# Nanobody design against an Enterococcus transposase domain

The target is the transposase IS111A/IS1328/IS1533 N-terminal domain-containing protein from Enterococcus.

Target sequence: MTFIFAFDVSKGKSYKVLYHNQQCLTEGKVCHNQEEFRQLLEEITVLPETPEIIFEATGVSSRPLEKFCQNNRLAYCLLNFLERDILALSYHLKLNKRREQNQPLHYLYKRAVLL

Starting nanobody, numbered sequentially along the chain: QVQLQESGGGLVMTGGSLRLSCAVSGRTSSINTMAWFRQAPGKEREFVSGMFVSLDLPYSADSVKDRFTISRDKTKNTVYLQMNSLKPEDTAVYYCAANVNKNGITGILRKYYDYWGQGTQVTVSS

Co-folded model of the target and the binder:
């Protein structure tokens, strides 16, 4: 059983979704600043297991989240844009089917499970 | 539309145990997360333990992780906090809280909790 913390990265902020066994436990916005990253670390630390952290590599926009993970010794996986559809086809777990509502998070979750 | 009522607080010696109860009533099907917070005199209210209700999945602050256990009795609509190996620093008013946010936002911050009980005093003496 694994926790997956998926991030849909934008300029200066991300939309995060916490999954456990394909079920969304929580979701929300996180701004890329020191205080909100401190709160994010505490949210991760209270979990019974360290989550797998996944987000798309978007260059400058994803760098703050990547630095957050590195500074706190959190393992993470960067996915490129091209892999999203290929990984979705090989994914066997039940996923959130609301593509029109949560496409980036759904895509990242599928890639997370395959890695 | 959710009501929370704590009970089970009291005076206990260092090393002792207490079990707090939180009776939950009202529109309980909307609850995403239940949690216990505590507030010592002159300090801010702090997170103790919480539970993702749909999975009965607990999570706890590091300072109490090995000593406190949150649990739930679905048939009685009651959430418990079992506190073992109590220390004087655990002296505080303990609050039960519920999050009903449809986006599933959860965390260790009081601002994410929509409903609160009145609190129950726990005093740990030497």

All structures and binding effects described here are computed, and none has been checked by experiment.

1. The first mutant carries L55R in the binder's CDR2, where the leucine rests against target L25. The mutation is predicted to diminish binding, and the starting sequence remains the working design. The mutant cannot be placed reliably on the target, but a charged side chain is plausibly a poor partner for a hydrophobic strand residue.

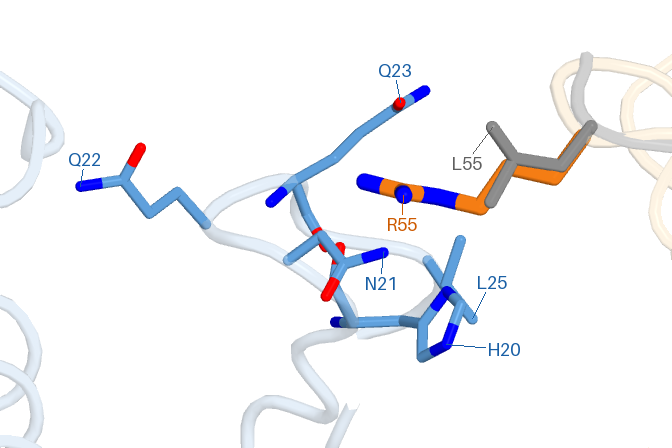
L55R overlaid on the earlier pose near target H20, Q23 and L25, with the old side chain gray, the new one orange and target residues blue. Dashes in these pictures mark polar contacts in a single prediction; a bond that most other predictions lack is treated as absent in the text.

2. G104R replaces a CDR3 glycine that lightly contacts target strand residues T26 and E27. The mutant scores below the working design. No dependable binding geometry emerges; arginine may crowd the strand or restrict a backbone shape that glycine allows.

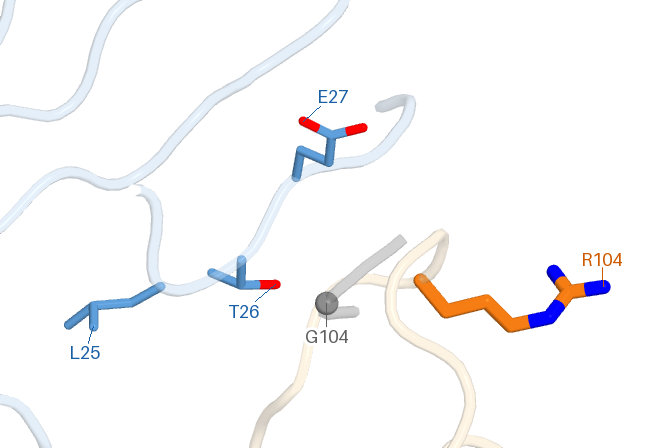
G104R overlaid on the earlier pose, beside target L25, T26 and E27.

3. T33I changes a CDR1 threonine with no consistent target contact. It is predicted to boost binding greatly, and this mutant becomes the working design. I33 only grazes target T26, but binder I105 now packs against target L40, and the backbones of binder I105 and T106 hydrogen-bond to target E43. The benefit therefore seems indirect, perhaps because the more hydrophobic side chain helps position CDR3.

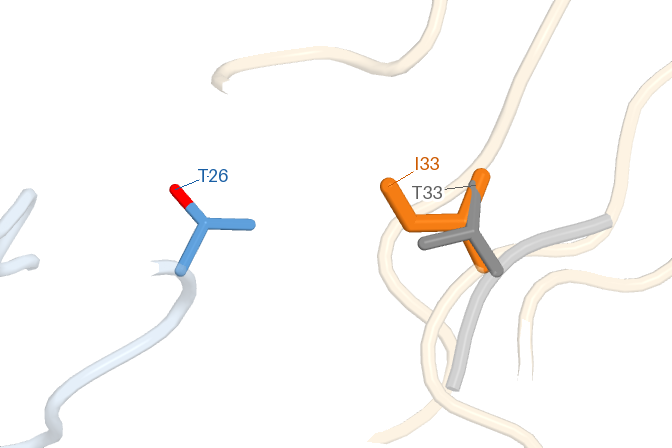
T33I beside target T26.

4. L55V in CDR2 comes with G107H and Y112V in CDR3. L55 lies against target H20 and L25, while target E43 has a hydrogen bond from the binder's G107 backbone and a faint contact with its Y112. The predicted effect is negative. H107 packs against target E43, both valines make little or no contact, and three hydrogen bonds to target L25–E27 vanish. Loosening that strand may outweigh new packing elsewhere, though no single mutation can be blamed.

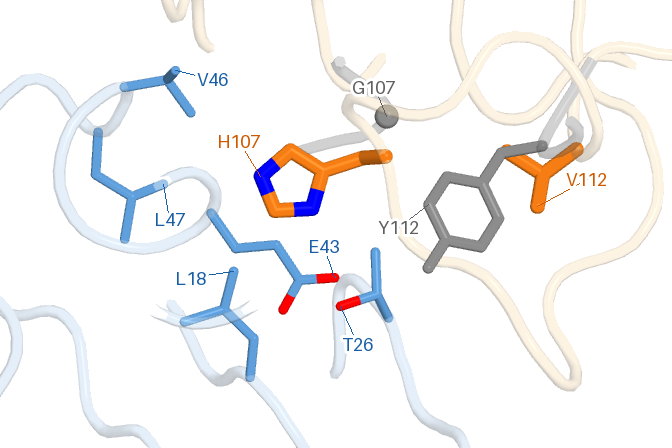
G107H and Y112V with target T26, E43, V46 and L47.

5. L57I alters a CDR2 leucine that sits against target F3 and P48. The mutant is inferior by the score. I57 keeps target F3 but trades P48 for H20, and binder L55 loses its packing against target L25. Moving the side chain's branch closer to the backbone apparently disturbs the neighboring fit.

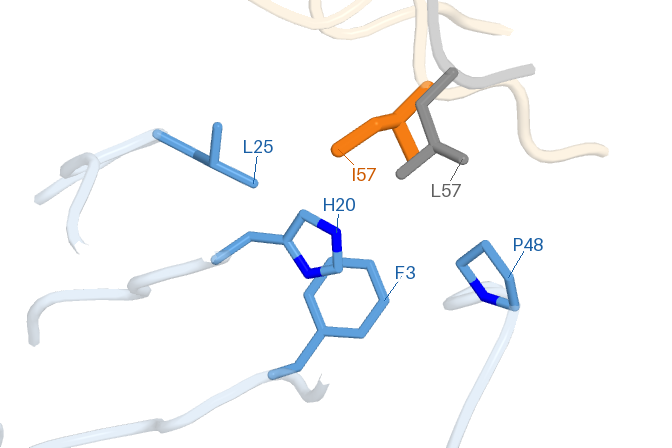
L57I among target F3, H20, L25 and P48.

6. K102F, G104T and Y112Q all fall in CDR3. The K102 and G104 backbones hydrogen-bond to target E27 and T26, respectively, and Y112 brushes target E43. The combination is predicted to be severely damaging. With no trustworthy model of the complex, disrupted pairing between the loop and the target strand is only a possible explanation.

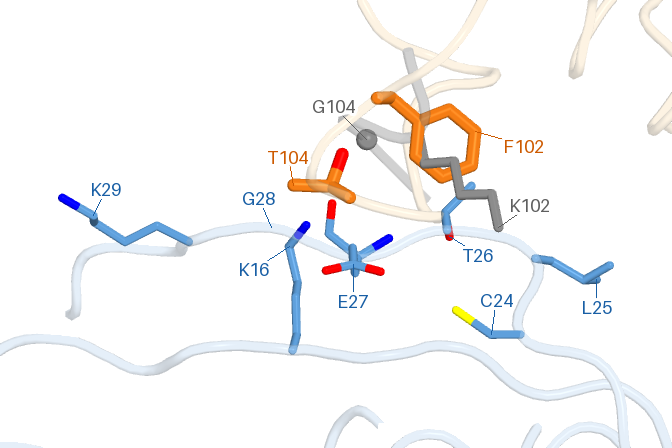
G104T and K102F overlaid on the earlier pose, along target C24–K29.

7. I33E in CDR1 joins K111N and Y112H in CDR3. The old residues make only glancing contact with target T26, Q39 and E43, respectively. This mutant scores far below the working design, and its placement is uncertain. Putting a charge where isoleucine helps is a reasonable suspect, but the other two mutations could contribute.

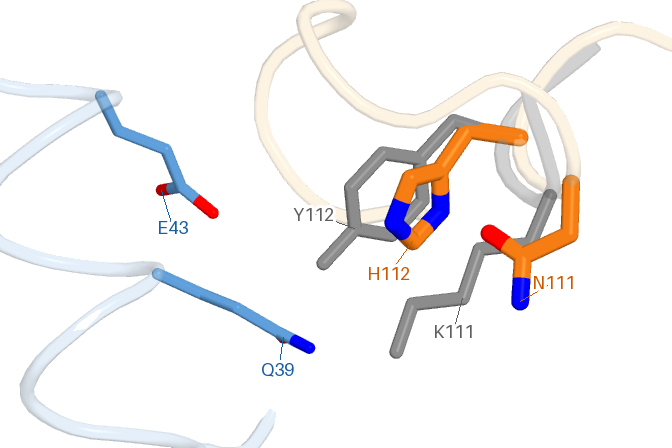
Y112H and K111N with target Q39 and E43.

8. I105S, L109G and Y113F change CDR3. I105 packs among target F5, K16, L40 and E43, L109 leans on target Q39, and Y113 has no lasting contact. The set is predicted to diminish binding. S105 hydrogen-bonds to target E43 but gives up most of the isoleucine's packing, G109 hardly reaches target Q39, and binder T106 loses its hydrogen bonds to target E43. The smaller side chains may leave too much surface uncovered in this setting.

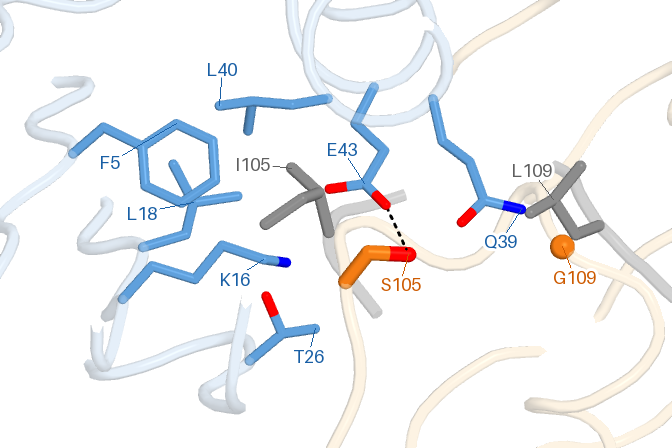
I105S and L109G with target F5, K16, Q39, L40 and E43.

9. L55S in CDR2 accompanies G104L and I108V in CDR3. L55 contacts target H20 and L25, the G104 backbone bonds to target T26, and I108 lies on target helix residues E42, E43 and V46. The predicted effect is strongly negative. No reliable complex is obtained, so lost hydrophobic surface and added bulk at binder position 104 both remain possible causes.

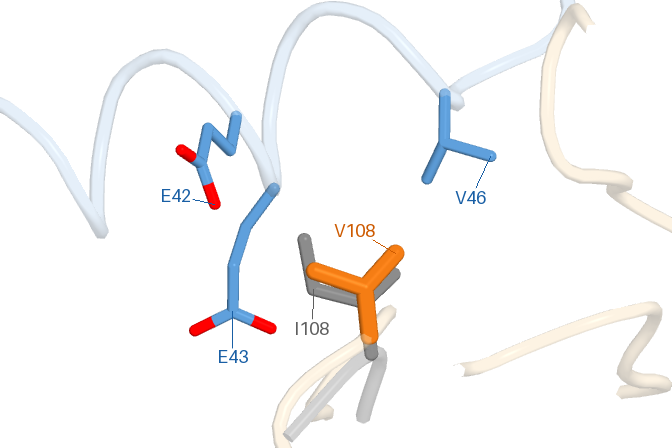
I108V overlaid on the earlier pose, beside target E42, E43 and V46.

10. G104K alone replaces the CDR3 glycine whose backbone bonds to target T26. The mutant is far inferior by the score. K104 forms a backbone hydrogen bond with target E27, but binder K102 loses its own, and binder N32 and L55 lose their hold on target L25. A side chain here probably shifts the loop along the strand, which would also fit the G104R result.

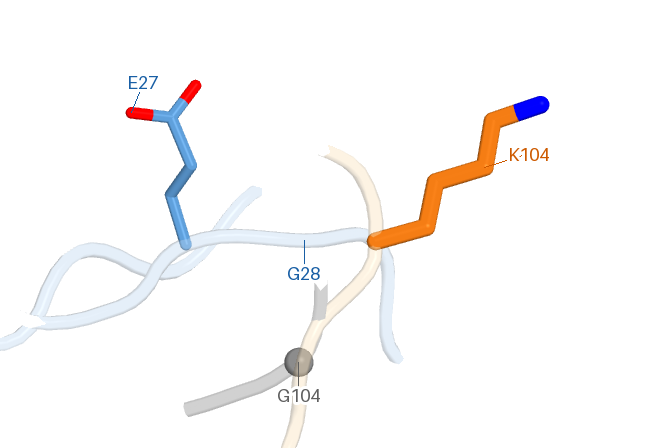
G104K near target E27 and G28, with the old binder overlaid on the new pose.

11. N103E, I105S and G107T alter CDR3. N103 skims target E27, I105 packs among target F5, K16, L40 and E43, and the G107 backbone bonds to target E43. The combination is predicted to be advantageous and becomes the working design. E103 packs against target E27, the S105 backbone bonds to target K16, and T107 meets target T26. Binder F47 and F52 also gain packing on target V46 and L47, respectively. Since I105S also appears in the lower-scoring mutant 8, the gain may reflect a collective resettling of the loop. The contacts do not explain why two neighboring glutamates are accepted.

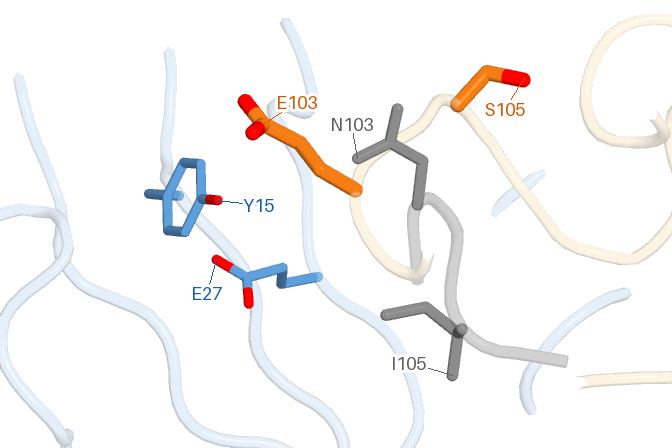
I105S and N103E near target Y15 and E27, with the old binder overlaid on the new pose.

12. L55V and L57I in CDR2 are combined with E103D in CDR3. L55 touches target H20 and L25, L57 touches target F3 and P48, and E103 rests on target E27. The mutant scores below the working design. V55 retains target L25 and I57 contacts target F3 and H20, but D103 only grazes target E27 and G28. Binder K102, S105 and I108 also lose contacts with target L25, K16 and E42, respectively, suggesting a less well seated CDR3.

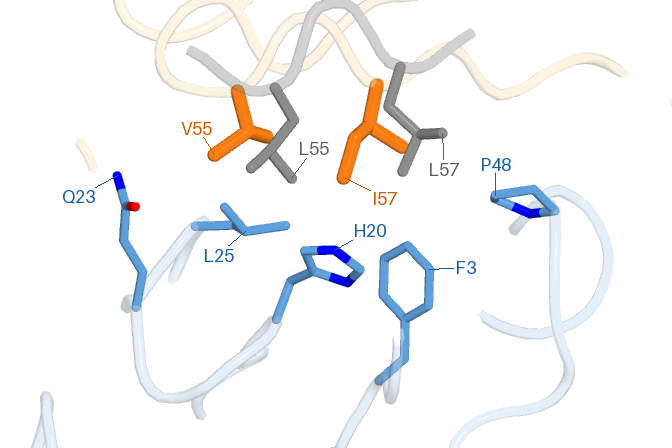
L57I and L55V with target F3, H20, Q23, L25 and P48.

13. L55V and L57I now come with T106S in CDR3. The leucines cover target F3, H20, L25 and P48, while T106 packs against target E43. This mutant is superior by the score and becomes the working design. V55 keeps target L25, I57 reaches target F3, H20 and P48 together, and S106 hydrogen-bonds to target E43. Binder framework residue K65 adds a bond to the backbone of target T45. Serine may present its hydroxyl to the carboxylate more easily, although T106S is never tested alone.

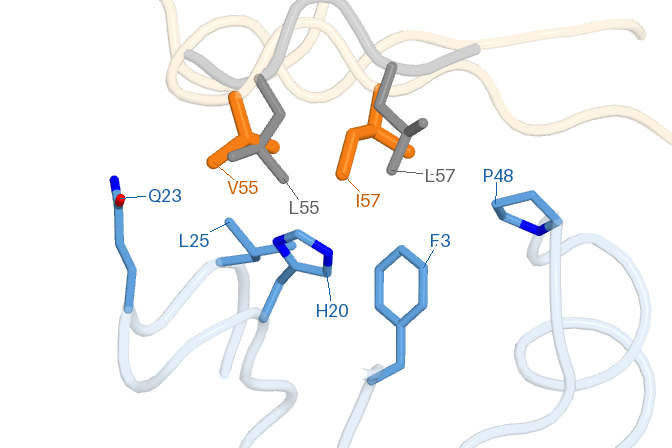
L57I and L55V beside target F3, H20, L25 and P48.

14. E103D shortens the CDR3 glutamate that rests on target E27 by one methylene. It is predicted to diminish binding sharply. D103 scarcely reaches target E27, and binder I57, K65 and K102 lose contacts with target P48, T45 and L25, respectively. Because the charge is unchanged, reach or backbone preference is the likely cause. The same mutation may account for the result of mutant 12.

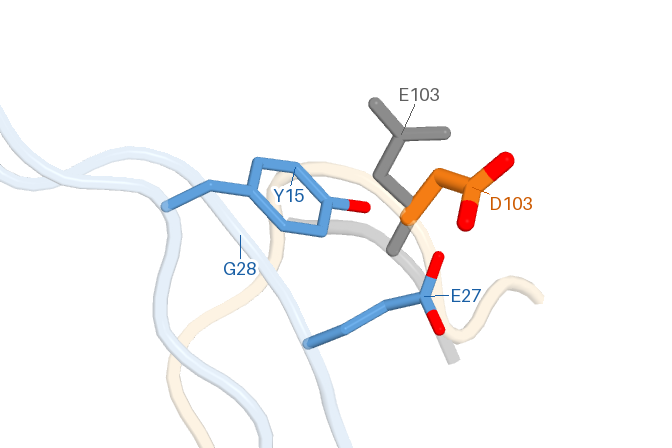
E103D near target Y15, E27 and G28.

15. Y59N in CDR2 accompanies S105I and L109D in CDR3. Y59 covers target V46 and L47, the S105 backbone bonds to target K16, and L109 contacts target Q39. The set is predicted to be highly damaging and yields no credible bound arrangement. Lost aromatic packing, an added negative charge near an acidic helix, or a poor fit for isoleucine in the altered loop could each contribute.

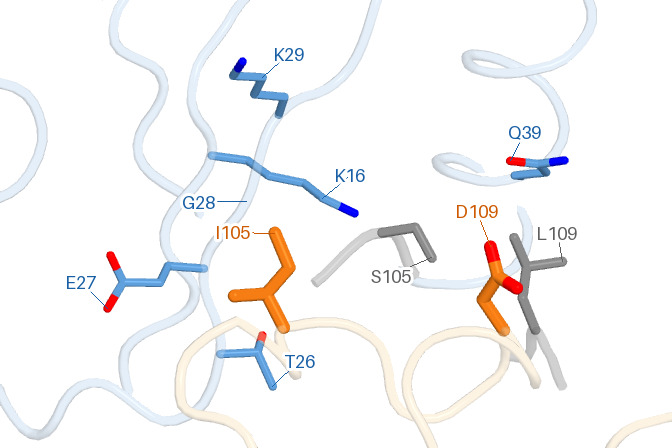
S105I and L109D overlaid on the earlier pose, with target K16, T26–K29 and Q39.

The best design overall is mutant 13, which scores far above the start and has a confidently predicted interface. It carries T33I, L55V, L57I, N103E, I105S, T106S and G107T.

Final sequence: QVQLQESGGGLVMTGGSLRLSCAVSGRTSSINIMAWFRQAPGKEREFVSGMFVSVDIPYSADSVKDRFTISRDKTKNTVYLQMNSLKPEDTAVYYCAANVNKEGSSTILRKYYDYWGQGTQVTVSS

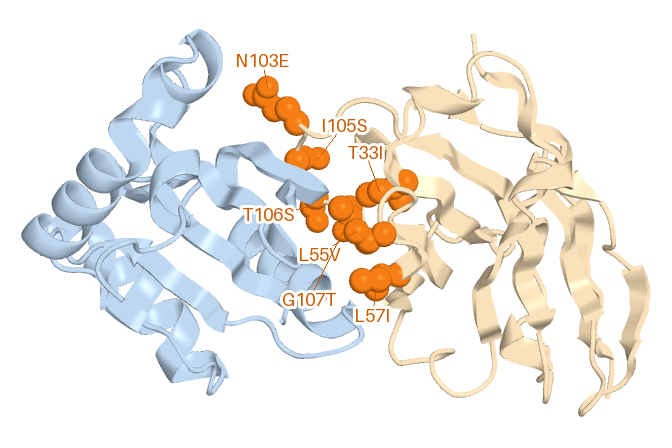
The final complex, with the target pale blue, the binder pale orange and side chains that differ from the start as orange spheres.

The predictions favor a binder that hydrogen-bonds along the target's Q23–E27 strand while covering the nearby hydrophobic surface and helix. Binder N32, S54, K102 and G104 supply the strand bonds, with the last two pairing backbone to backbone with target E27. Glycine is preferred at binder position 104, and glutamate over aspartate at 103. Isoleucine is strongly favored over threonine at 33, despite making little direct contact.

The modeled packing calls for aromatic or aliphatic side chains. Binder F47, F52 and Y59 together cover target L18, L25, V46 and L47; binder V55 and I57 cover target F3, H20, L25 and P48; and binder I108 and L109 lie along the helix. Small polar residues suit binder positions 105–107, facing target K16, E43 and T26, although the evidence comes only from combinations.

The predictions argue against long basic side chains at binder position 104, arginine at 55 and aspartate at 103. Polar or much smaller replacements at 33, 59 and 109 also warrant caution, though none is isolated in a lower-scoring mutant. L55V, L57I and I105S each occur in both higher- and lower-scoring mutants, so they are best kept with the mutations that accompany them in the final design.